A tyrosine set in a loop of small polar residues is the most distinctive feature of this site on a Flavobacterium outer membrane protein with a beta-barrel domain. The binder was an antibody Fv, its heavy and light chains each numbered sequentially. Every structure and binding outcome here was computed, and none was measured.

Target sequence: MKKIILTALAVCAFGFTNAQSHQKGDMQVNIMGGLLMGSATSQGDAAGSPKEKFSATGAQFGANFQYGLAESFSAGIGLEVGTAILSPKDNTYNSTSTDISTFKFNVSGRYYFLNKEKFNIYAGPSIGYTSGKDTSSAVLGSISSTTKYSGLNFGVNAGCNYFFNDHVGIIVNLGYEGNGLKSTTSEAGYPDETGKSAVSGVKVMGGLALKF

Starting design: VH: EVKLHQSGAELVNPGASVKISCKAPGYNIRFDYIEWVKQRPGHGLEWIGEIRPSSGNTNYNEKFKDKATFTADTSSNTAYMQLSSLTSDDSAVYYCAKEGFVYWGQGTTVTVSS VL: DIELTQSPSSMYASLGERVTITCKASQDIDDELNWFQQKPGKSPKTLIYHADELEDGVPSRFSGSGSGQDYSLIISSLEFEDMGIYYCLQLDKYPRTFGGGTKLELK

This is the structural model for those sequences.
């Protein structure tokens, strides 16, 4: 046990010890998983389509790269894959959820309010793009249609890093994410059907922080 | 232009069941809620409930939960409403509608003989 | 259940007259309100959806307004073909509910 711990510490101690865990020029890769909990609405573009309301839950896994632009500031890009499950809120007997497989890209900025040797605390906005595909099973027979989603996402985020050494740490990120999506349902032999969806909620992510 | 076509008028005995069909030739009804409405003179319009054929999701007005049953056949692109245990109070015109009640069927008159 | 109260229950109007029909919901319905017309022996014909959106093929003399709990259907200049019964319908909450109707007759 001691040799494994010492070896891990030796491998992770490649850089110089510094007085701040975030510095200008730092490159940080974050590998995170987490949950989204919130709500969604959908409305078809066809005349008179009513607004449908859902609870939303999701799980996502992704990577984020941050570059230190200044002592208290970084900018970065991120990619996430995951699922969103939209559950109807109203009285239904045979209700089924809508399952969406998602891919998200974002750009973000982080301002480091506290920037100590082993830990920092940050906050900042994000904006990006969400694409998704309906992966729900058909209930009433065989259906060869596809529903795809695309649109902007945005977020406000706060989080912290805690570093075991100059290179390896943990990150926790708490945020609010909104997605404004357009939907298109396609089926051979029928015109495309279009609509709008909004998916938003609180997002909690955690994982590994790797600094170089 | 969407046109909903309902099955024809029914004359039935008390206690029997009837099944009304609703389709939109040339249009996909699978992903939209199909709405069902009852109209009687002096009682106005009443929402019976709805079905989304692709998911099988249904919403019933509590008043009709034990009276009406919705089904759909996605291969024939047709929605159905079955009315059971018919009484004279069930004599009415029944409509289907779609797209948030923007498009309506022609109506199906059900008459329960005494 | 959301109650929709229509006023008036019936009215007489002359050709060319401006007609206003109101629908009051018992709670906020977020503009999820349709107006439709029904003539004797005929199926309903939708005029307005989402409180103020005019359905294709409906004459521009028809318009809708309102928000929250208070909604109106307006016919700017009454024509002979506009006689019939007018209904409001809310789609914000379950169950879906209808107004009691407004019968519009020619003087």
């Amino acid at each position: 046990m001691k040799k494994i711990i010492l070896t891990a510490l030796a491998v992770c101690a490649f850089g110089f010890t510094n007085a701040q865990s975030h510095q200008k020029g730092d490159m940080q890769v974050n590998i995170m998983g987490g949950l989204l909990m919130g709500s969604a609405t959908s409305q078809g573009d066809a005349a008179g389509s009513p607004k449908e309301k859902f609870s939303a839950t999701g799980a996502q896994f992704g990577a984020n790269f941050q570059y230190g632009l200044a002592e208290s500031f970084s900018a970065g890009i991120g990619l996430e894959v995951g699922t969103a499950i939209l559950s109807p809120k109203d009285n239904t007997y045979n209700s089924t959820s809508t399952d969406i497989s998602t891919f998200k890209f974002n750009v973000s900025g982080r301002y480091y309010f506290l920037n100590k040797e082993k830990f920092n605390i940050y906050a900042g906005p994000s904006i990006g793009y969400t694409s998704g595909k309906d992966t729900s099973s058909a209930v009433l027979g065989s259906i060869s249609s596809t529903t795809k989603y695309s649109g902007l996402n945005f977020g406000v985020n706060a989080g912290c890093n805690y570093f075991f050494n100059d290179h390896v740490g943990i990150i926790v990120n708490l945020g609010y994410e909104g997605n404004g999506l357009k939907s298109t349902t396609s089926e051979a032999g029928y015109p495309d059907e279009t609509g709008k969806s909004a998916v938003s909620g609180v997002k909690v992510m955690g994982g590994l922080a790797l600094k170089f | 232009e969407v046109k909903l076509h309902q099955s024809g008028a029914e004359l039935v005995n008390p206690g029997a069941s009837v099944k009304i069909s609703c389709k939109a030739p040339g249009y996909n009804i699978r992903f939209d809620y199909i709405e069902w409405v009852k109209q009687r003179p002096g009682h106005g319009l009443e929402w019976i409930g709805e079905i989304r054929p692709s998911s099988g999701n249904t919403n019933y007005n509590e008043k009709f939960k034990d009276k009406a049953t919705f089904t759909a056949d996605t291969s024939s692109n047709t929605a159905y409403m079955q009315l059971s245990s018919l009484t004279s109070d069930d004599s009415a015109v029944y409509y289907c509608a779609k797209e948030g009640f923007v498009y309506w069927g022609q109506g199906t008159t059900v008459t329960v003989s005494s | 259940d959301i109650e929709l109260t229509q006023s008036p229950s019936s009215m007489y109007a002359s050709l060319g007259e401006r007609v206003t029909i109101t629908c009051k919901a018992s709670q906020d319905i977020d503009d999820e309100l349709n107006w439709f017309q029904q003539k004797p022996g005929k199926s309903p014909k939708t005029l307005i959806y989402h409180a103020d959106e005019l359905e294709d093929g409906v004459p521009s003399r028809f318009s809708g307004s309102g928000s929250g709990q208070d909604y109106s259907l307006i016919i700017s200049s009454l024509e002979f073909e506009d006689m019939g019964i007018y209904y409001c319908l809310q789609l914000d909450k379950y169950p879906r509910t209808f107004g009691g109707g407004t019968k519009l007759e020619l003087k």

Binder residues are labelled heavy or light, and all others belong to the target. At the start, heavy CDR-H2 lay along the loop carrying Tyr93, and CDR-H1 reached toward Glu187 and Tyr190. CDR-H3 and the light chain surrounded the stretch from Ala46 to Lys53.

## Trial 1: Two lysines

The changes were heavy R30K and N57K. Heavy Arg30 had rested on Ile143 and formed a salt bridge with Glu187, while heavy Asn57 had lain against Ser95 and hydrogen-bonded to Thr96, including its backbone.

Predicted binding was reduced. Heavy Lys30 kept the salt bridge but lost Ile143, and heavy Lys57 only brushed the loop. Lysine is long and cannot accept hydrogen bonds, so it probably suited Thr96 poorly, though either change could have contributed.

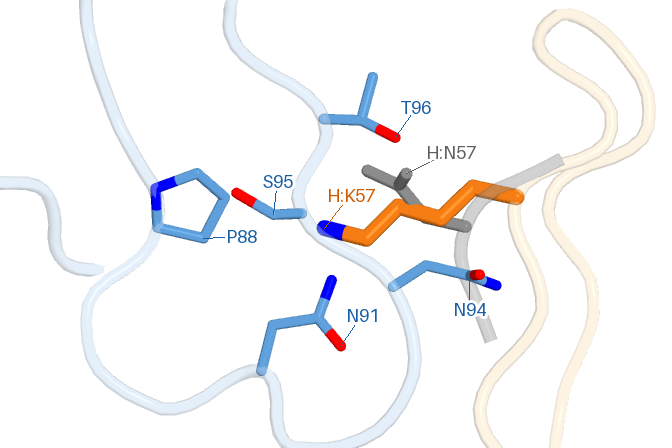
Heavy N57K beside Asn94, Ser95 and Thr96, with the old side chain gray, the new one orange and target residues blue. Only one of the repeated predictions is pictured each time, with dashes for its possible hydrogen bonds; some don't hold up in repeat predictions, and the text doesn't count them.

## Trial 2: CDR-H1, CDR-H2 and CDR-L1

Heavy Y27F, Y33R and S55G came with light D30N. Heavy Tyr27 had no consistent contact, heavy Tyr33 grazed Glu52, and heavy Ser55 grazed Thr96 and Val139. Light Asp30 formed a salt bridge with Lys51.

This design was predicted to bind far worse. It could not be placed reliably on the target, so there were no new contacts to explain the loss.

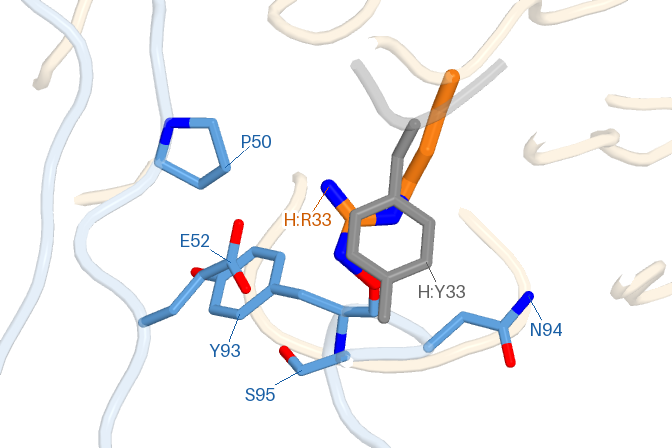
Heavy Y33R with Pro50, Glu52 and Tyr93.

## Trial 3: Two tyrosines, a glycine and a glutamate

This trial combined heavy Y27S and G100S with light E55L and Y94L. Heavy Tyr27 had no steady partner, and heavy Gly100 sat at the edge of Gly48 and Pro50. Light Glu55 skimmed Ala47, and light Tyr94 leaned on Asp90.

Predicted binding was much weaker, again without a trustworthy pose. Giving up an aromatic contact or the flexibility of glycine may have mattered, but the changes could not be separated.

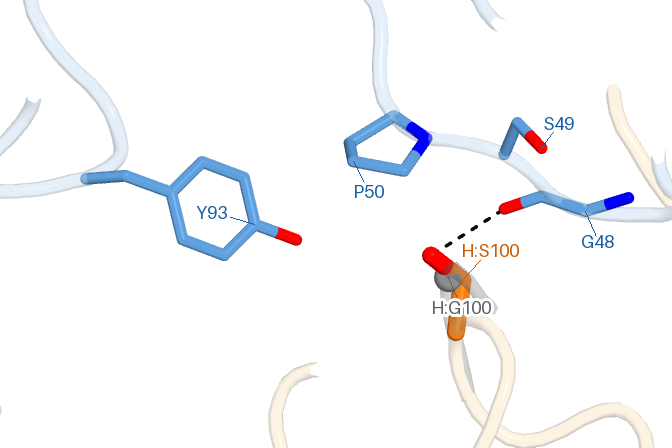
Heavy G100S with Gly48, Ser49 and Pro50.

## Trial 4: Polar residues in CDR-H2

Heavy S55N and N57D were made together. Heavy Ser55 had only glancing contact with Thr96 and Val139, whereas heavy Asn57 touched Ser95 and hydrogen-bonded to Thr96.

Predicted binding improved, and this became the running best. Heavy Asn55 remained peripheral. Heavy Asp57 kept the Thr96 bonds and lay against Asn94 as well as Ser95, and heavy Thr58 gained a backbone-to-backbone hydrogen bond with Asn94. Aspartate has nearly the shape of asparagine but is a stronger acceptor, which should suit a threonine hydroxyl and backbone NH. That made it the likelier contributor, although it was not tested alone.

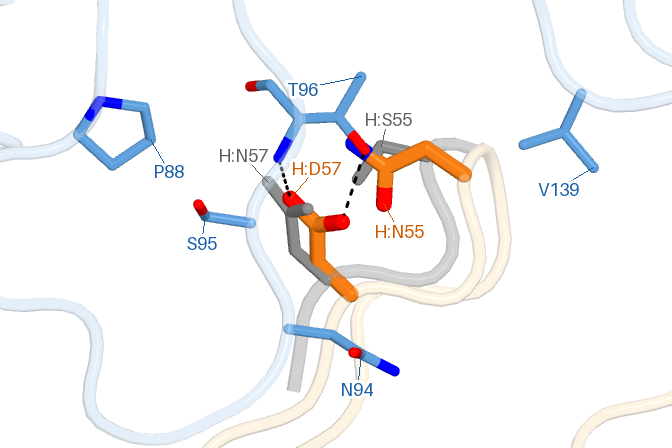
Heavy N57D and S55N with Asn94, Ser95, Thr96 and Val139.

## Trial 5: Side-chain size in CDR-H1 and CDR-H3

The changes were heavy F31L, G100S and V102F. Heavy Phe31 had covered Ser145 and Glu187, heavy Gly100 had skirted Gly48 and Pro50, and heavy Val102 had rested on Gly48.

The design was predicted to bind much worse, and its placement was uncertain. Both CDR-H3 changes added bulk near Gly48, so crowding was a possible but unconfirmed cause.

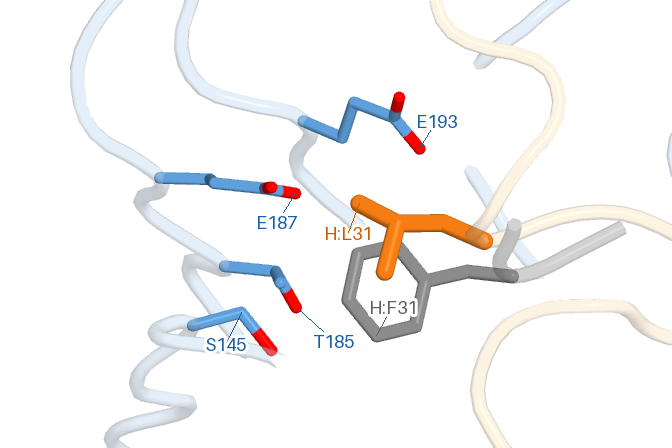
Heavy F31L with Ser145, Thr185, Glu187 and Glu193.

## Trial 6: One change in each chain

Heavy D57S was paired with light L91N. Heavy Asp57 had held the Asn94 to Thr96 segment, and light Leu91 had pressed against Pro50.

Predicted binding was weaker. Heavy Ser57 lost the Thr96 hydrogen bonds, light Asn91 scarcely reached Pro50, and heavy Tyr60 came off Tyr93. Serine was probably too short to stand in for the carboxylate, and asparagine offered the proline ring less nonpolar surface.

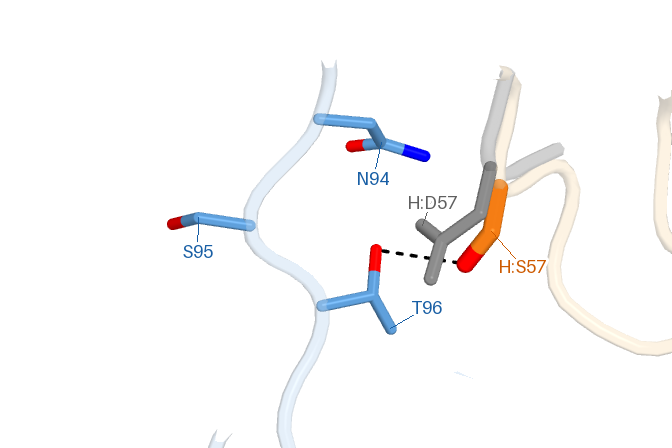
Heavy D57S with Asn94, Ser95 and Thr96.

## Trial 7: Around Gly48 and Glu52

Heavy Y33F and V102I accompanied light L91Q. Heavy Tyr33 had grazed Glu52, heavy Val102 had rested on Gly48, and light Leu91 on Pro50.

Stronger predicted binding made this the running best. Heavy Phe33 still only grazed Glu52, but heavy Ile102 now covered Ala47 as well as Gly48. Light Gln91 kept the Pro50 contact and added a hydrogen bond to the Gly48 backbone.

Glycine leaves its backbone accessible, and glutamine, one carbon longer than asparagine, apparently could reach it while still lying against the proline. How much each change contributed remained unknown.

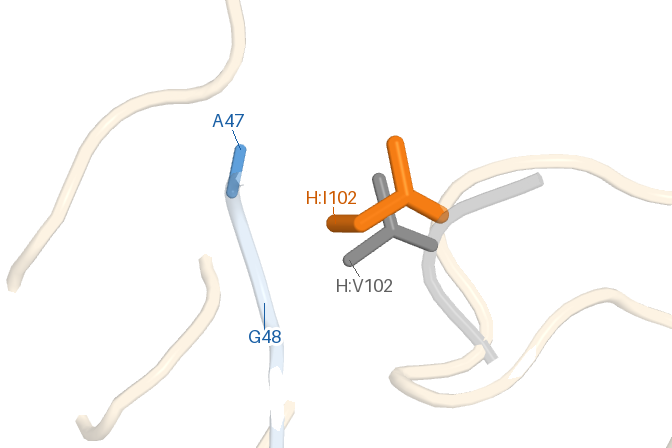
Heavy V102I with Ala47 and Gly48.

## Trial 8: CDR-H2 and CDR-L3

Heavy P53D and N59Y came with light D92G. Heavy Pro53 had brushed Leu140, heavy Asn59 had hydrogen-bonded to the Thr92 backbone, and light Asp92 had formed a salt bridge with Lys53.

Predicted binding fell. Heavy Asp53 found no steady partner, heavy Tyr59 touched Thr92 without the hydrogen bond, and light Gly92 could not pair with Lys53. Heavy Arg30 also traded Glu187 for Asp134. The lost polar interactions plausibly outweighed the new contacts.

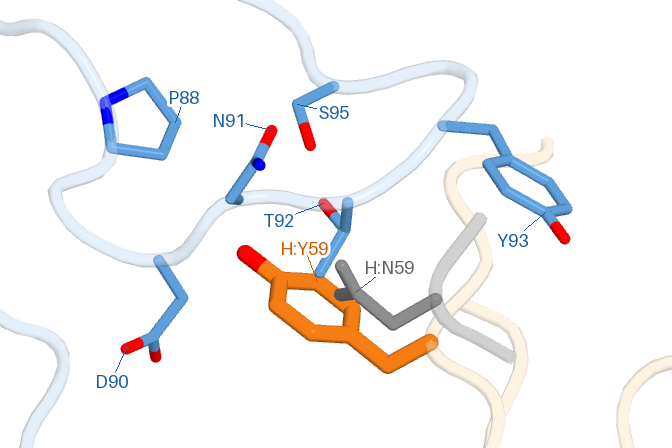
Heavy N59Y with Asn91, Thr92 and Tyr93.

## Trial 9: Along CDR-H2

The changes were heavy S54I, N55G, D57N and N59L. Heavy Ser54 had skimmed residues from Ala138 to Ile143, and heavy Asn55 had skimmed Thr96 and Leu140. Heavy Asp57 and Asn59 had hydrogen-bonded to Thr96 and Thr92, respectively.

Predicted binding was greatly reduced. Heavy Ile54 just reached Val139, heavy Gly55 had no stable contact, and heavy Asn57 lost the Thr96 bonds. Heavy Leu59 lay against Asn91, Thr92 and Tyr93, but heavy Thr58 and Tyr60 released Asn94 and Tyr93. Nonpolar contact seemed a poor substitute for hydrogen bonds along this loop.

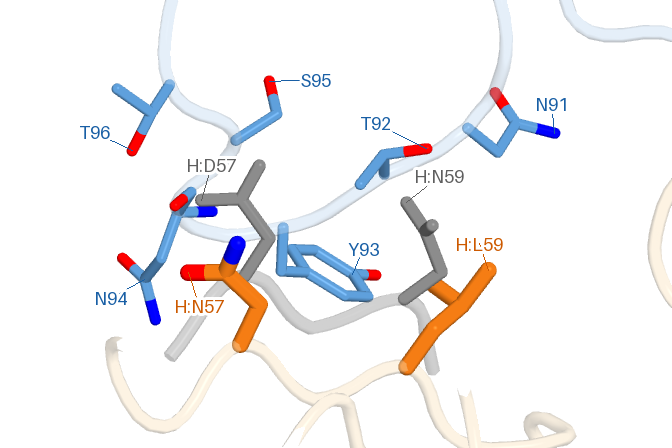
Heavy D57N and N59L with the loop from Asn91 to Thr96.

## Trial 10: A tryptophan and an asparagine

Heavy F33W was combined with heavy D57N. Heavy Phe33 had hardly met Glu52, while heavy Asp57 had touched Ser95 and bonded to both the side chain and backbone of Thr96.

The pair was predicted to bind worse. Heavy Trp33 did gain a hydrogen bond to Glu52. However, heavy Asn57 lost Ser95 and the Thr96 backbone bond, and heavy Thr58 lost its bond with Asn94. The looser hold on this loop may have cancelled any benefit from tryptophan.

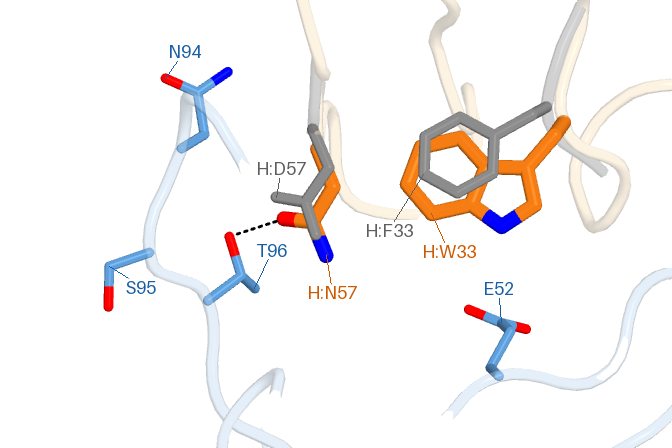
Heavy D57N and F33W with Glu52, Asn94, Ser95 and Thr96.

## Trial 11: Changes in four loops

Heavy N28V, N55Q and G100S came with light D30N. Heavy Asn28 had rested on Tyr190, and light Asp30 had paired with Lys51. Heavy Asn55 lightly touched Thr96 and Leu140, as heavy Gly100 did Gly48 to Pro50.

Predicted binding was far weaker. Heavy Val28 left Tyr190, heavy Gln55 stayed peripheral, and light Asn30 lost the salt bridge. Heavy Ser100 hydrogen-bonded to the Gly48 backbone, yet heavy Arg30 lost Glu187 and Tyr190. Making room for serine may have disturbed the wider fit, though this was only one possibility.

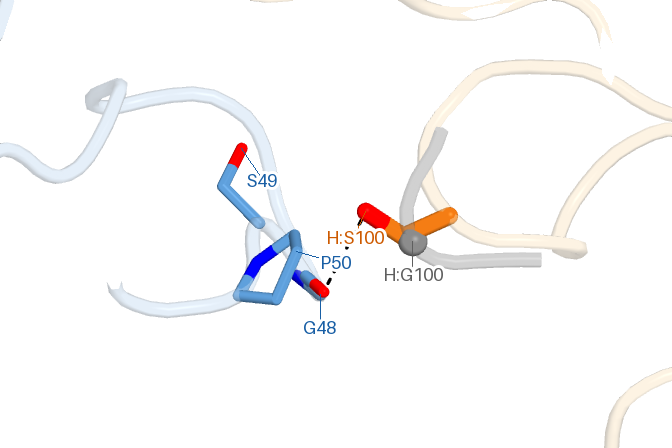
Heavy G100S with Gly48, Ser49 and Pro50.

## Trial 12: Two glycines, a threonine and an arginine

This trial made heavy N28T, F31G and S54R, plus light D30G. Heavy Asn28 had touched Tyr190, and heavy Phe31 had covered Ile143, Ser145 and Glu187. Heavy Ser54 had only skimmed the target, and light Asp30 had paired with Lys51.

Predicted binding was stronger, giving a new running best with a shifted pose. Heavy Arg54 lay on Ser145 and formed salt bridges with Glu187 and Glu193. Heavy Gly31 merely brushed Glu193, while heavy Thr28 and light Gly30 had no steady contacts.

Arginine's broad, positive tip suits neighbouring glutamates, and removing the phenyl ring may have opened its path, though neither change was isolated. The old contacts of heavy Asn28 and light Asp30 were evidently dispensable in this setting.

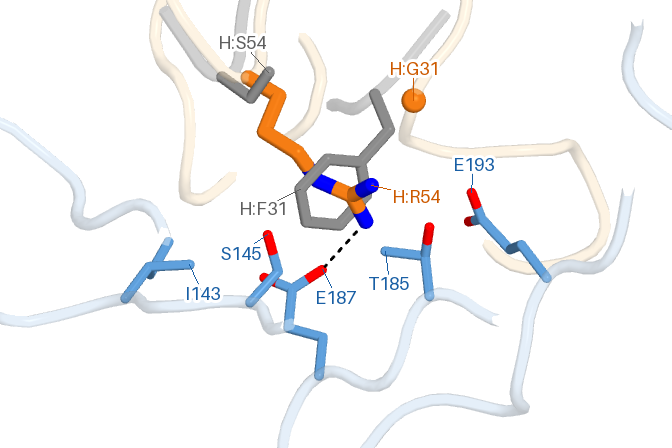
Heavy S54R and F31G with Ser145, Glu187 and Glu193.

## Trial 13: Small changes in CDR-H1 and CDR-H3

The changes were heavy I29V, E99D and G100S. Heavy Ile29 had no regular contact, heavy Glu99 rested on Ala46, and heavy Gly100 grazed Gly48 and Pro50.

Predicted binding dropped sharply. Heavy Val29 stayed off the target, heavy Asp99 only brushed Ala47, and heavy Ser100 again bonded to the Gly48 backbone. The pose moved, and heavy Arg54 lost Glu193. Every design carrying heavy G100S had fared much worse, suggesting a need for glycine there, although other changes always accompanied it.

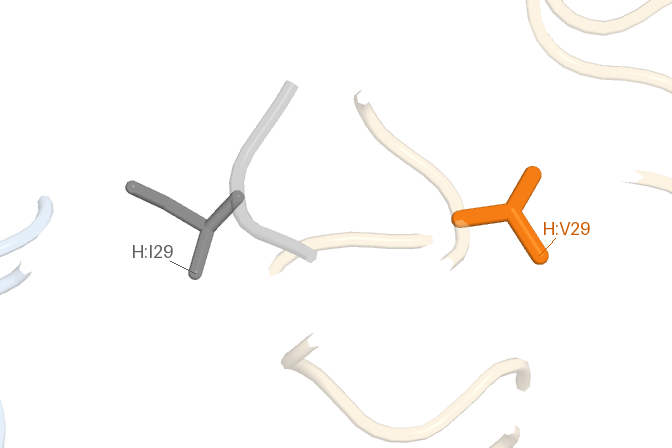
Heavy I29V, with the old binder laid onto the new pose and no target residue close enough to draw.

## Trial 14: Two acids and an isoleucine

Heavy D57N and I102V were joined by light E55L. Heavy Asp57 had engaged Ser95 and Thr96, heavy Ile102 had covered Ala47 and Gly48, and light Glu55 had skimmed Ala47.

The design was predicted to bind worse. Heavy Asn57 kept the same contacts, light Leu55 still skimmed Ala47, and heavy Val102 drew back from Ala47 and Gly48. Neutral asparagine may have made weaker hydrogen bonds, but the contacts did not settle the cause.

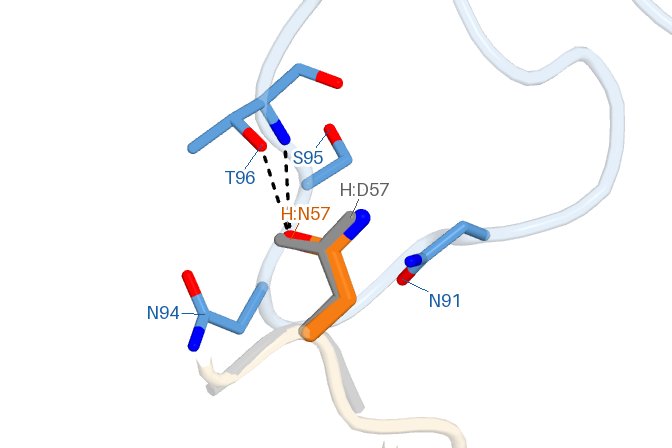
Heavy D57N with Asn94, Ser95 and Thr96.

## Trial 15: Smaller side chains in CDR-H3

Heavy E99G was paired with heavy I102V. Heavy Glu99 had rested on Ala46, and heavy Ile102 on Ala47 and Gly48.

Predicted binding was essentially unchanged, and the running best was kept. Both new residues made only faint contact around Ala47 and Gly48. Unless the changes offset each other, neither larger side chain mattered much, which pointed away from heavy I102V as the cause in trial 14.

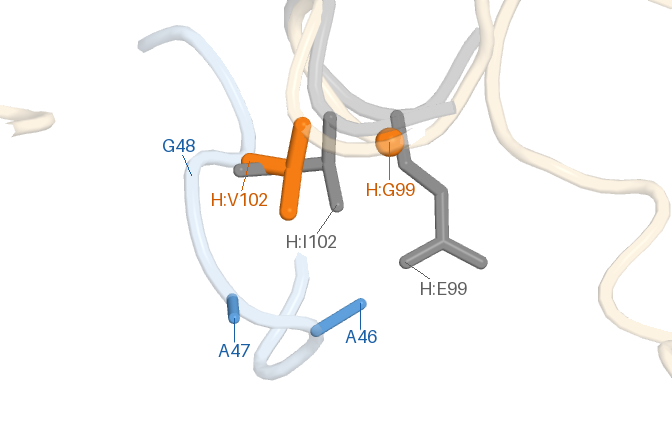
Heavy E99G and I102V with Ala46, Ala47 and Gly48.

## The design carried forward

The overall best came from trial 12. It carried heavy N28T, F31G, Y33F, S54R, S55N, N57D and V102I, with light D30G and L91Q. Its interface was modelled with confidence, and it was predicted to bind far better than the start.

Final design: VH: EVKLHQSGAELVNPGASVKISCKAPGYTIRGDFIEWVKQRPGHGLEWIGEIRPRNGDTNYNEKFKDKATFTADTSSNTAYMQLSSLTSDDSAVYYCAKEGFIYWGQGTTVTVSS VL: DIELTQSPSSMYASLGERVTITCKASQDIGDELNWFQQKPGKSPKTLIYHADELEDGVPSRFSGSGSGQDYSLIISSLEFEDMGIYYCLQQDKYPRTFGGGTKLELK

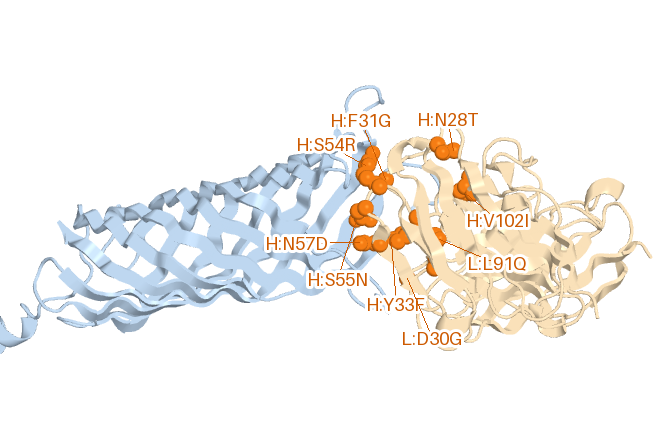
The whole final complex, with the target pale blue, the binder pale orange and side chains that differ from the start as orange spheres.

## What this target wants

Along the Tyr93 loop, the predictions favored hydrogen bonding: aspartate at heavy 57 for Thr96, the heavy Thr58 backbone against Asn94, asparagine at heavy 59, and heavy Tyr60 on Tyr93.

The glutamates favored arginines, with heavy Arg30 on Glu187, heavy Arg54 bridging Glu187 and Glu193 alongside a small heavy Gly31, and heavy Arg52 on Glu52. Light Asp92 supplied the opposite pairing with Lys53.

Around Gly48 and Pro50, the favored design offered polar partners for the backbone through light Gln91, His50 and Glu32. Light Tyr49 and heavy Ile102 covered Ala47 and Gly48, though valine also appeared tolerable at heavy 102.

The predictions argued against replacing heavy Asp57, putting tyrosine or leucine at heavy 59, removing the light Asp92 charge and, most consistently, putting serine in place of heavy Gly100. All of these preferences were inferred from changes made in groups.